Researcher: The target is an ImmA/IrrE family metallo-endopeptidase from an uncultured Streptococcus species, possibly just one domain of it.

Target sequence: MEVKLKEIYSEDFLAYFGDKSDLVGNIVVDSEATSVDVEKIIDSIGINQKETKLETHSGKFNSDEYTIYVNRSEPKVRQRFTQAHELGHCVLGHKGESARLINSANYRLHERLNERAANQFAAELLMPKYYIKKSIEKLLFEKSMTATDLPKYSVKEFITYLANDLDVSKQSMEYRLLNLGVIRNV

Starting minibinder: MSEREERARRFDEAMERYMAAKRRLRRLKESGRFKPDSEEAREYRRAARAYDRAWDEYFPFLTLA

The two are predicted to dock like this:
Amino acid sequence: MEVKLKEIYSEDFLAYFGDKSDLVGNIVVDSEATSVDVEKIIDSIGINQKETKLETHSGKFNSDEYTIYVNRSEPKVRQRFTQAHELGHCVLGHKGESARLINSANYRLHERLNERAANQFAAELLMPKYYIKKSIEKLLFEKSMTATDLPKYSVKEFITYLANDLDVSKQSMEYRLLNLGVIRNV
Amino acid sequence: MSEREERARRFDEAMERYMAAKRRLRRLKESGRFKPDSEEAREYRRAARAYDRAWDEYFPFLTLA
């Protein structure tokens, strides 16, 4: 059975893709999937992907070349985050490597804000609320629990289950769940 | 029943309704009988919206162990 990404992502999120919003929204995926095929999305909108050998960098987006560079020697979960993060720079209109040169007193603040926005985009791309809900349904079924039982369940195991199911790091999933208000600091 | 327990009960009910509607729609799609304007499709959309509301009412008050 198949679903389209416009069922998985909100209209507001798809709008980041601008004139490619309809193209991305019509991408078809397996209805049972709970991990995002980020490479399929990148390819569909015409962004080139190349390998980088920069050991101190996970990747970059070059706006002049319309290219995302990825360090393929890193674990897959890290590569997926890098791809999503760099795609964020692309769709948010952040300048590539040549535009990142220091040129003013406020350049470092602007760069930090752009990185934060790209991180937020990556989180929304890789961990849509639709998949988080689906993963929680799977967890409840597998553990024979109802929502009444959840307060007794370990927050660490909850984060771990969802992170594994969505194929992201535990740290990324924890951050996403805090931001969505699904979990909270005591 | 406490407010926490009532929120959890409503969440469970909305989820069960949603999953049931989703299964019915899947069976229609697999048999080639799916129609986007059918009662089954309308119920799926209603159940999905009810589940979204129940989610927003439940999780802000959940504390895990």
């Amino acid at each position: 059975m198949e679903v389209k990404l416009k069922e998985i992502y909100s209209e507001d999120f798809l709008a980041y893709f601008g004139d490619k919003s309809d193209l991305v929204g019509n991408i078809v995926v397996d209805s049972e999937a709970t991990s995002v095929d980020v490479e399929k999305i990148i390819d569909s909108i015409g962004i080139n992907q190349k390998e980088t050998k920069l050991e101190t960098h996970s990747g970059k987006f070059n706006s002049d070349e319309y290219t995302i560079y990825v360090n393929r020697s890193e674990p897959k979960v890290r590569q997926r985050f890098t791809q999503a993060h760099e795609l964020g720079h692309c769709v948010l209109g952040h300048k590539g490597e040549s535009a990142r040169l220091i040129n003013s007193a406020n350049y470092r603040l602007h760069e930090r804000l752009n990185e934060r926005a790209a991180n937020q985009f990556a989180a929304e791309l890789l961990m849509p609320k639709y998949y988080i809900k689906k993963s929680i349904e799977k967890l409840l079924f597998e553990k024979s629990m109802t929502a009444t039982d959840l307060p007794k369940y370990s927050v660490k195991e909850f984060i771990t289950y969802l992170a594994n199911d969505l194929d992201v790091s535990k740290q990324s999933m924890e951050y996403r769940l805090l931001n969505l208000g699904v979990i909270r600091n005591v | 029943m406490s407010e926490r327990e009532e929120r959890a009960r409503r969440f469970d009910e909305a989820m069960e309704r949603y999953m049931a509607a989703k299964r019915r729609l899947r069976r229609l799609k697999e048999s080639g009988r799916f129609k986007p304007d059918s009662e089954e499709a309308r119920e799926y959309r209603r159940a999905a919206r009810a589940y979204d509301r129940a989610w927003d009412e439940y999780f802000p008050f959940l504390t895990l162990a």

Where does the binder sit?

Modeller: On a largely helical site, where the target's hydrophobic I136, L140, A147, L150 and V182 lie beside its charged K133 and E137. The binder meets it with two helices and a C-terminal loop. All structures and outcomes here are computed predictions, not laboratory measurements.

Researcher: What happens with D12->Y in the binder's first helix and P60->Y at the end of its second?

Modeller: Predicted binding is far weaker. D12 hydrogen-bonds to the target's A147 backbone, and P60's backbone to R184. The mutant cannot be placed reliably, so either bulky ring could be responsible.

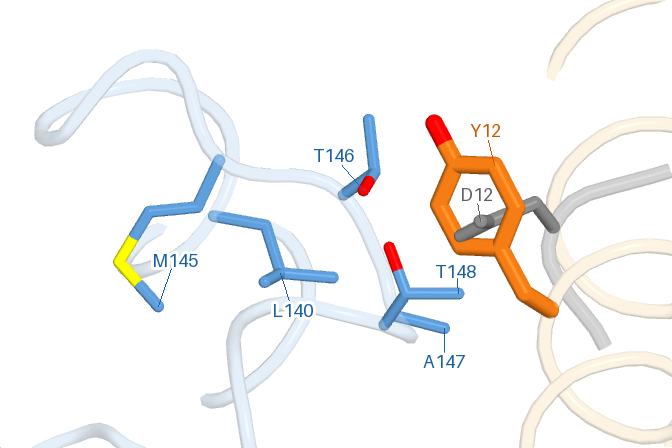
D12->Y near the target's T146, A147 and T148, with the old side chain gray, the new orange and target residues blue. In every panel, a dashed line is a polar contact in that particular model; the discussion ignores those that don't recur across predictions.

Researcher: And D52->T in the second helix, with L62->Q in the loop?

Modeller: That underperforms badly in silico. Threonine cannot keep D52's salt bridge to the target's K133, and polar glutamine replaces a leucine resting against L150 and P151. Both may matter, but no dependable pose emerges.

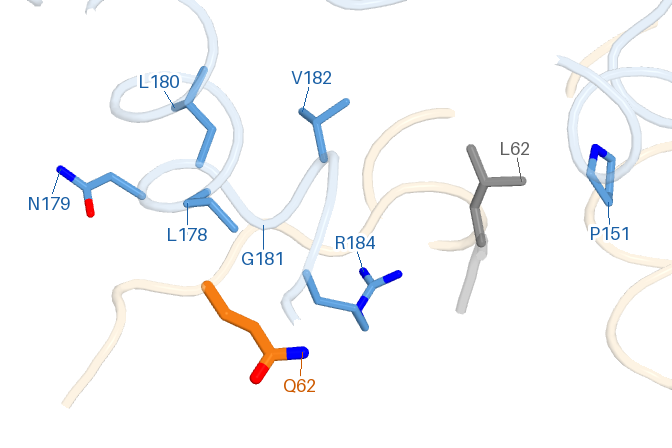
L62->Q overlaid on the earlier pose, near the target's P151, V182 and R184.

Researcher: What about D52->S with the loop change L64->R?

Modeller: It ranks far lower, and the binder shifts. Serine loses the salt bridge. L64 nestles among the target's L150, V155 and F158, whereas arginine only grazes V155, suggesting that this greasy patch suits a charge poorly.

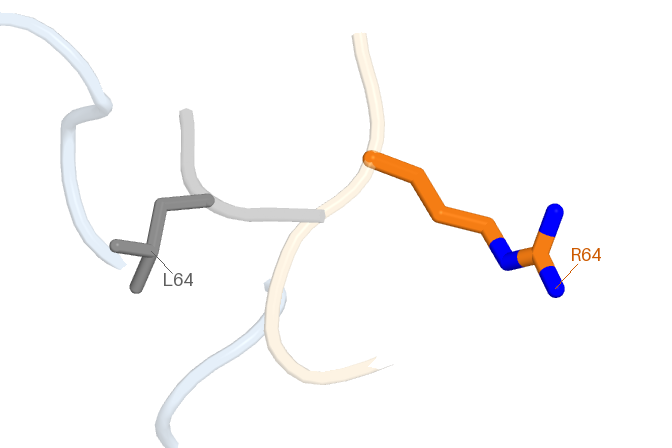
L64->R with the old binder overlaid on the new pose, where no target residue is close enough to draw.

Researcher: How about F34->Y between the helices and F59->W in the second?

Modeller: This pair is predicted to strengthen binding and becomes the current lead. Neither residue at 34 makes lasting target contact. F59 touches the target's I136 and V182 and makes a backbone hydrogen bond to R184; tryptophan keeps V182 and trades the rest for K129, I132, K133 and L180. Its broader ring probably explains the gain, though it is not tested alone.

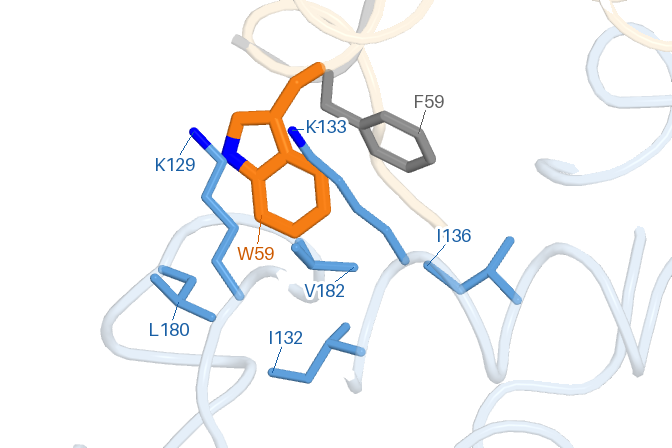
F59->W among the target's K129, I132, K133, L180 and V182, with the old binder overlaid on the new pose.

Researcher: From that lead, what do K22->E in the first helix and L62->R do?

Modeller: They are expected to reduce affinity sharply. Position 22 goes from brushing the target's E32 to brushing M1. L62, which now leans on V182, becomes a positive charge beside the target's R184. Repulsion may contribute, as the binder shifts and its D56 loses a salt bridge to K133.

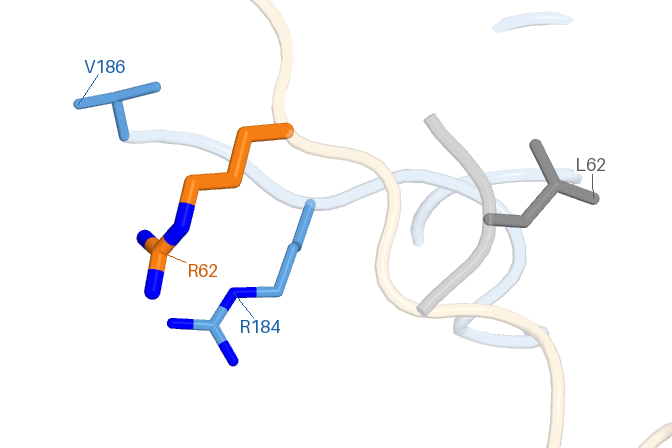
L62->R near the target's R184 and V186, with the old binder overlaid on the new pose.

Researcher: What of M15->F in the first helix and Y51->E in the second?

Modeller: The mutant outperforms the current lead in silico and replaces it. Phenylalanine keeps methionine's contact with the target's E137 but loses L140. Glutamate swaps Y51's hydrogen bond to E137 for a nearby like charge, normally unfavorable. The binder's W55 gains a hydrogen bond to E137, which may compensate, but the contacts do not fully explain the result.

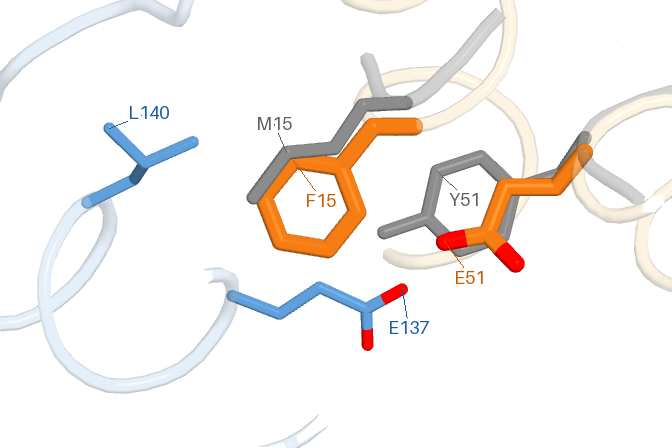
M15->F and Y51->E near the target's E137 and L140.

Researcher: Then K29->R in the first helix and Y58->F in the second?

Modeller: The ranking is essentially level, so the lead stays. Arginine contacts the target's M1 more fully than lysine does. Either ring at 58 rests on A147, suggesting that the hydroxyl is dispensable here.

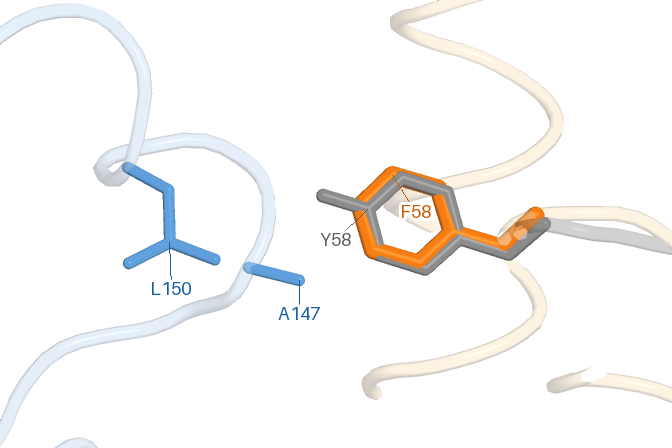
Y58->F beside the target's A147 and L150.

Researcher: How does Y44->F in the second helix fare with L62->D?

Modeller: Predicted binding is much weaker, and the placement is uncertain. Y44 only skims the target's M1. Putting a charge where leucine covers V182 seems the likelier cause.

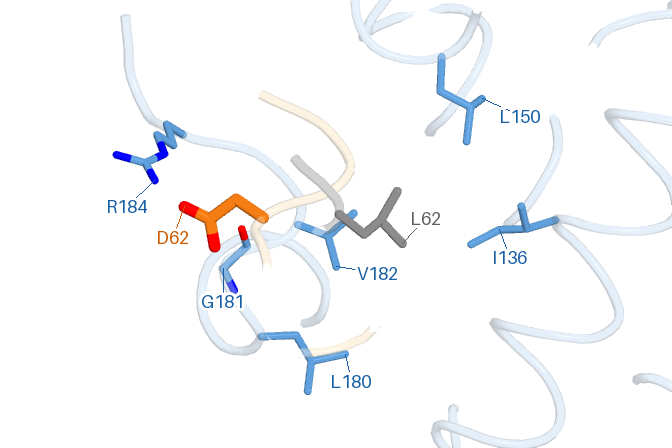
L62->D overlaid on the earlier pose, near the target's L150, V182 and R184.

Researcher: Suppose we combine W55->Y in the second helix with L62->A?

Modeller: It ranks far lower, without a trustworthy pose. W55 lies across the target's K133, I136 and E137 and hydrogen-bonds to E137. Both replacements are smaller, so lost hydrophobic coverage is a plausible reason.

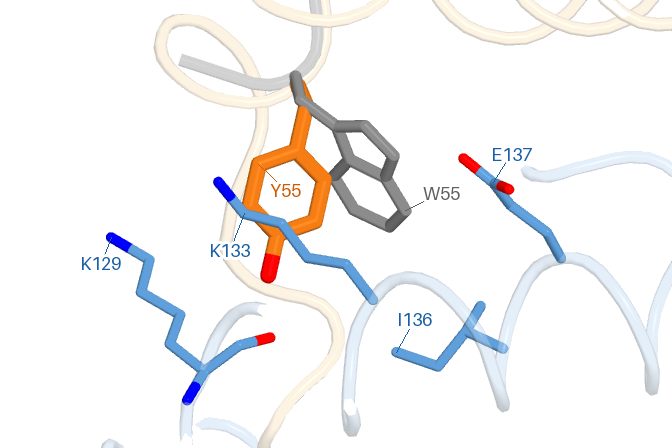
W55->Y overlaid on the earlier pose, near the target's K133, I136 and E137.

Researcher: What about Y18->Q and K22->R, both in the first helix?

Modeller: Predicted binding is about unchanged, and neither is kept. Glutamine gives up only a faint contact with the target's K134. Arginine preserves the salt bridge that K22 now makes with E32, while bringing its charge close to K134.

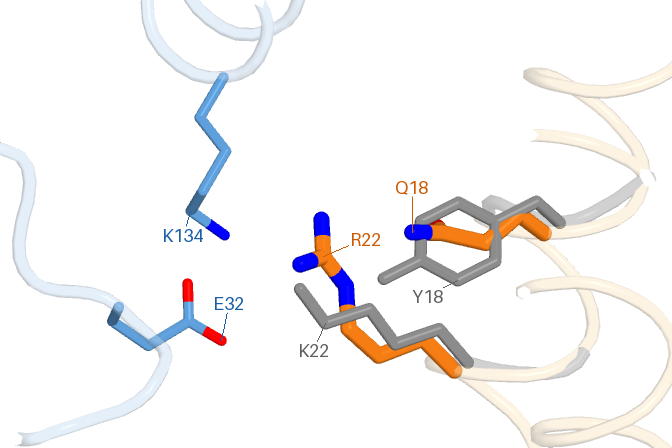
K22->R and Y18->Q near the target's E32 and K134.

Researcher: And E51->L with A65->S at the binder's C-terminus?

Modeller: These are expected to enhance affinity, and both enter the current lead. Leucine makes little contact with the target's E137, so relief of charge repulsion is the likely benefit. Serine, like alanine, just brushes P151 and V155. Elsewhere, the binder's F11 gains contact with L140, and D12 a hydrogen bond to T148.

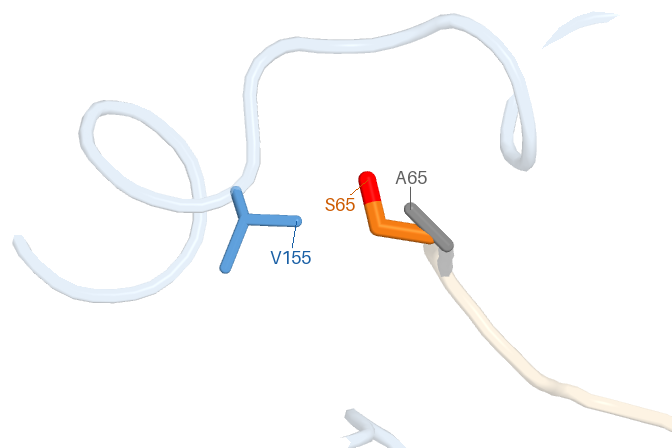
A65->S beside the target's V155.

Researcher: What follows from W55->D and S65->V?

Modeller: They are predicted to weaken binding greatly, and no reliable arrangement appears. S65 has little contact to lose. Aspartate removes the large ring over the target's I136 and could repel E137, making it the stronger suspect.

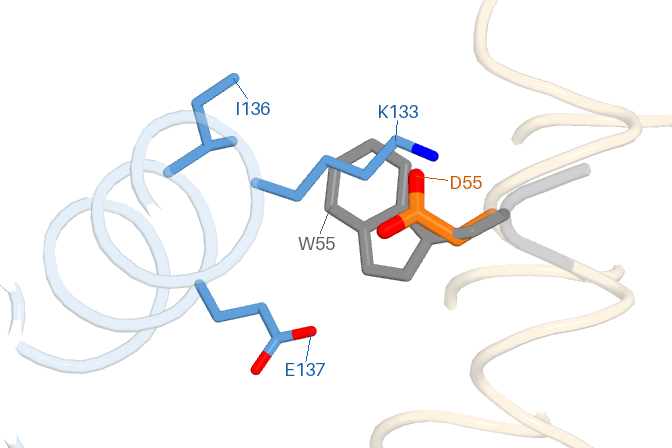
W55->D near the target's K133, I136 and E137.

Researcher: How do W59->H and L62->Y compare?

Modeller: The mutant underperforms heavily in silico. The smaller, more polar histidine retains none of tryptophan's contacts. Tyrosine lies against the target's L150 and P151 instead of V182, and the binder's L64 loses its backbone hydrogen bond to V182. Both the helix and the loop appear disturbed.

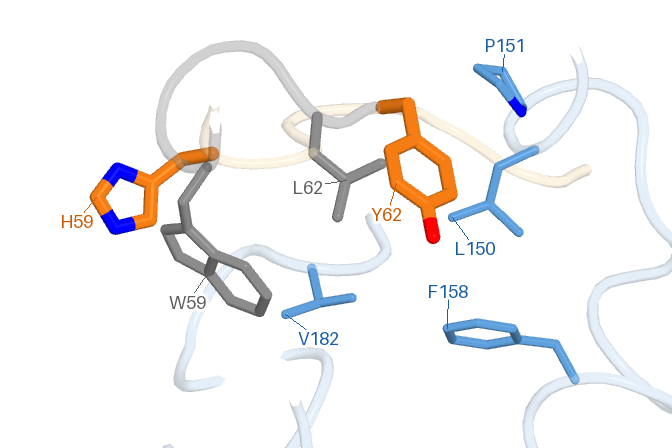
L62->Y and W59->H near the target's L150, P151, F158 and V182, with the old binder overlaid on the new pose.

Researcher: What about D12->S with L64->Q?

Modeller: Expected affinity falls steeply. Serine keeps the hydrogen bond to the target's A147 backbone but loses aspartate's bonds to T148 and contact with T146. Glutamine abandons leucine's hold on L150 and F158 and its backbone bond to V182. Either loss could matter.

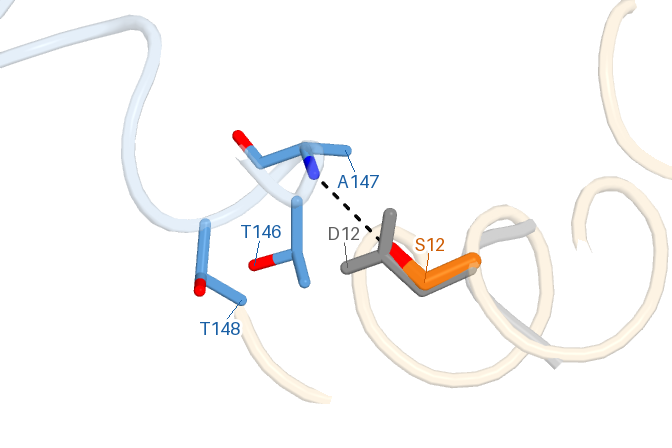
D12->S beside the target's T146, A147 and T148.

Researcher: And F11->K in the first helix with L62->V?

Modeller: It ranks far lower, with its position unresolved. Lysine puts a charge where phenylalanine covers the target's L140 and A147, and the shorter valine may not reach V182.

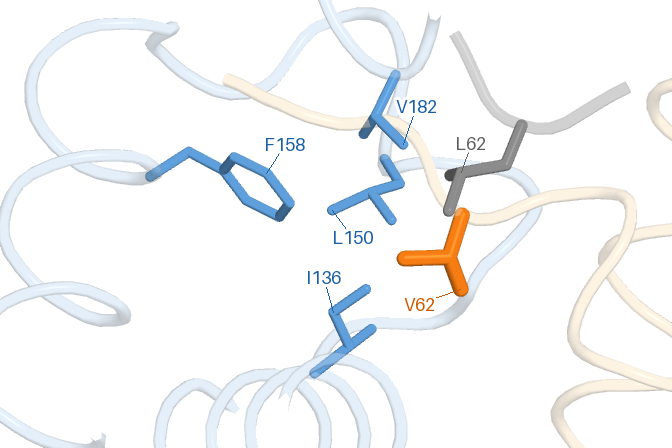
L62->V overlaid on the earlier pose, near the target's I136, L150, F158 and V182.

Researcher: Which design comes out best overall?

Modeller: The one carrying M15->F, F34->Y, Y51->L, F59->W and A65->S. It ranks far higher than the start, with a confidently predicted interface.

Final sequence: MSEREERARRFDEAFERYMAAKRRLRRLKESGRYKPDSEEAREYRRAARALDRAWDEYWPFLTLS

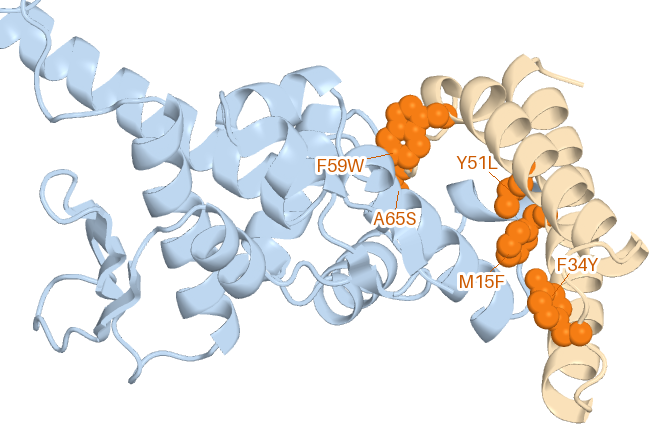
The final complex, with the target pale blue, the binder pale orange and side chains differing from the start as orange spheres.

Researcher: So what does this target want from a binder?

Modeller: The predictions favor tryptophans at binder positions 55 and 59, spanning the target's surface around K133, I136 and V182. They favor leucines at 62 and 64 against V182, L150 and F158, phenylalanine at 11 over L140 and A147, and aspartate at 12 hydrogen-bonding to A147 and T148. Every mutant replacing L62 ranks far lower, although changes always come in pairs, so individual roles remain inferences. Positions 18 and 29 look more forgiving, 58 accepts tyrosine or phenylalanine, and 51 does best with leucine. The predictions argue against shrinking the tryptophans, placing polar or charged side chains on the hydrophobic patches, and probably setting like charges beside the target's E137 or R184.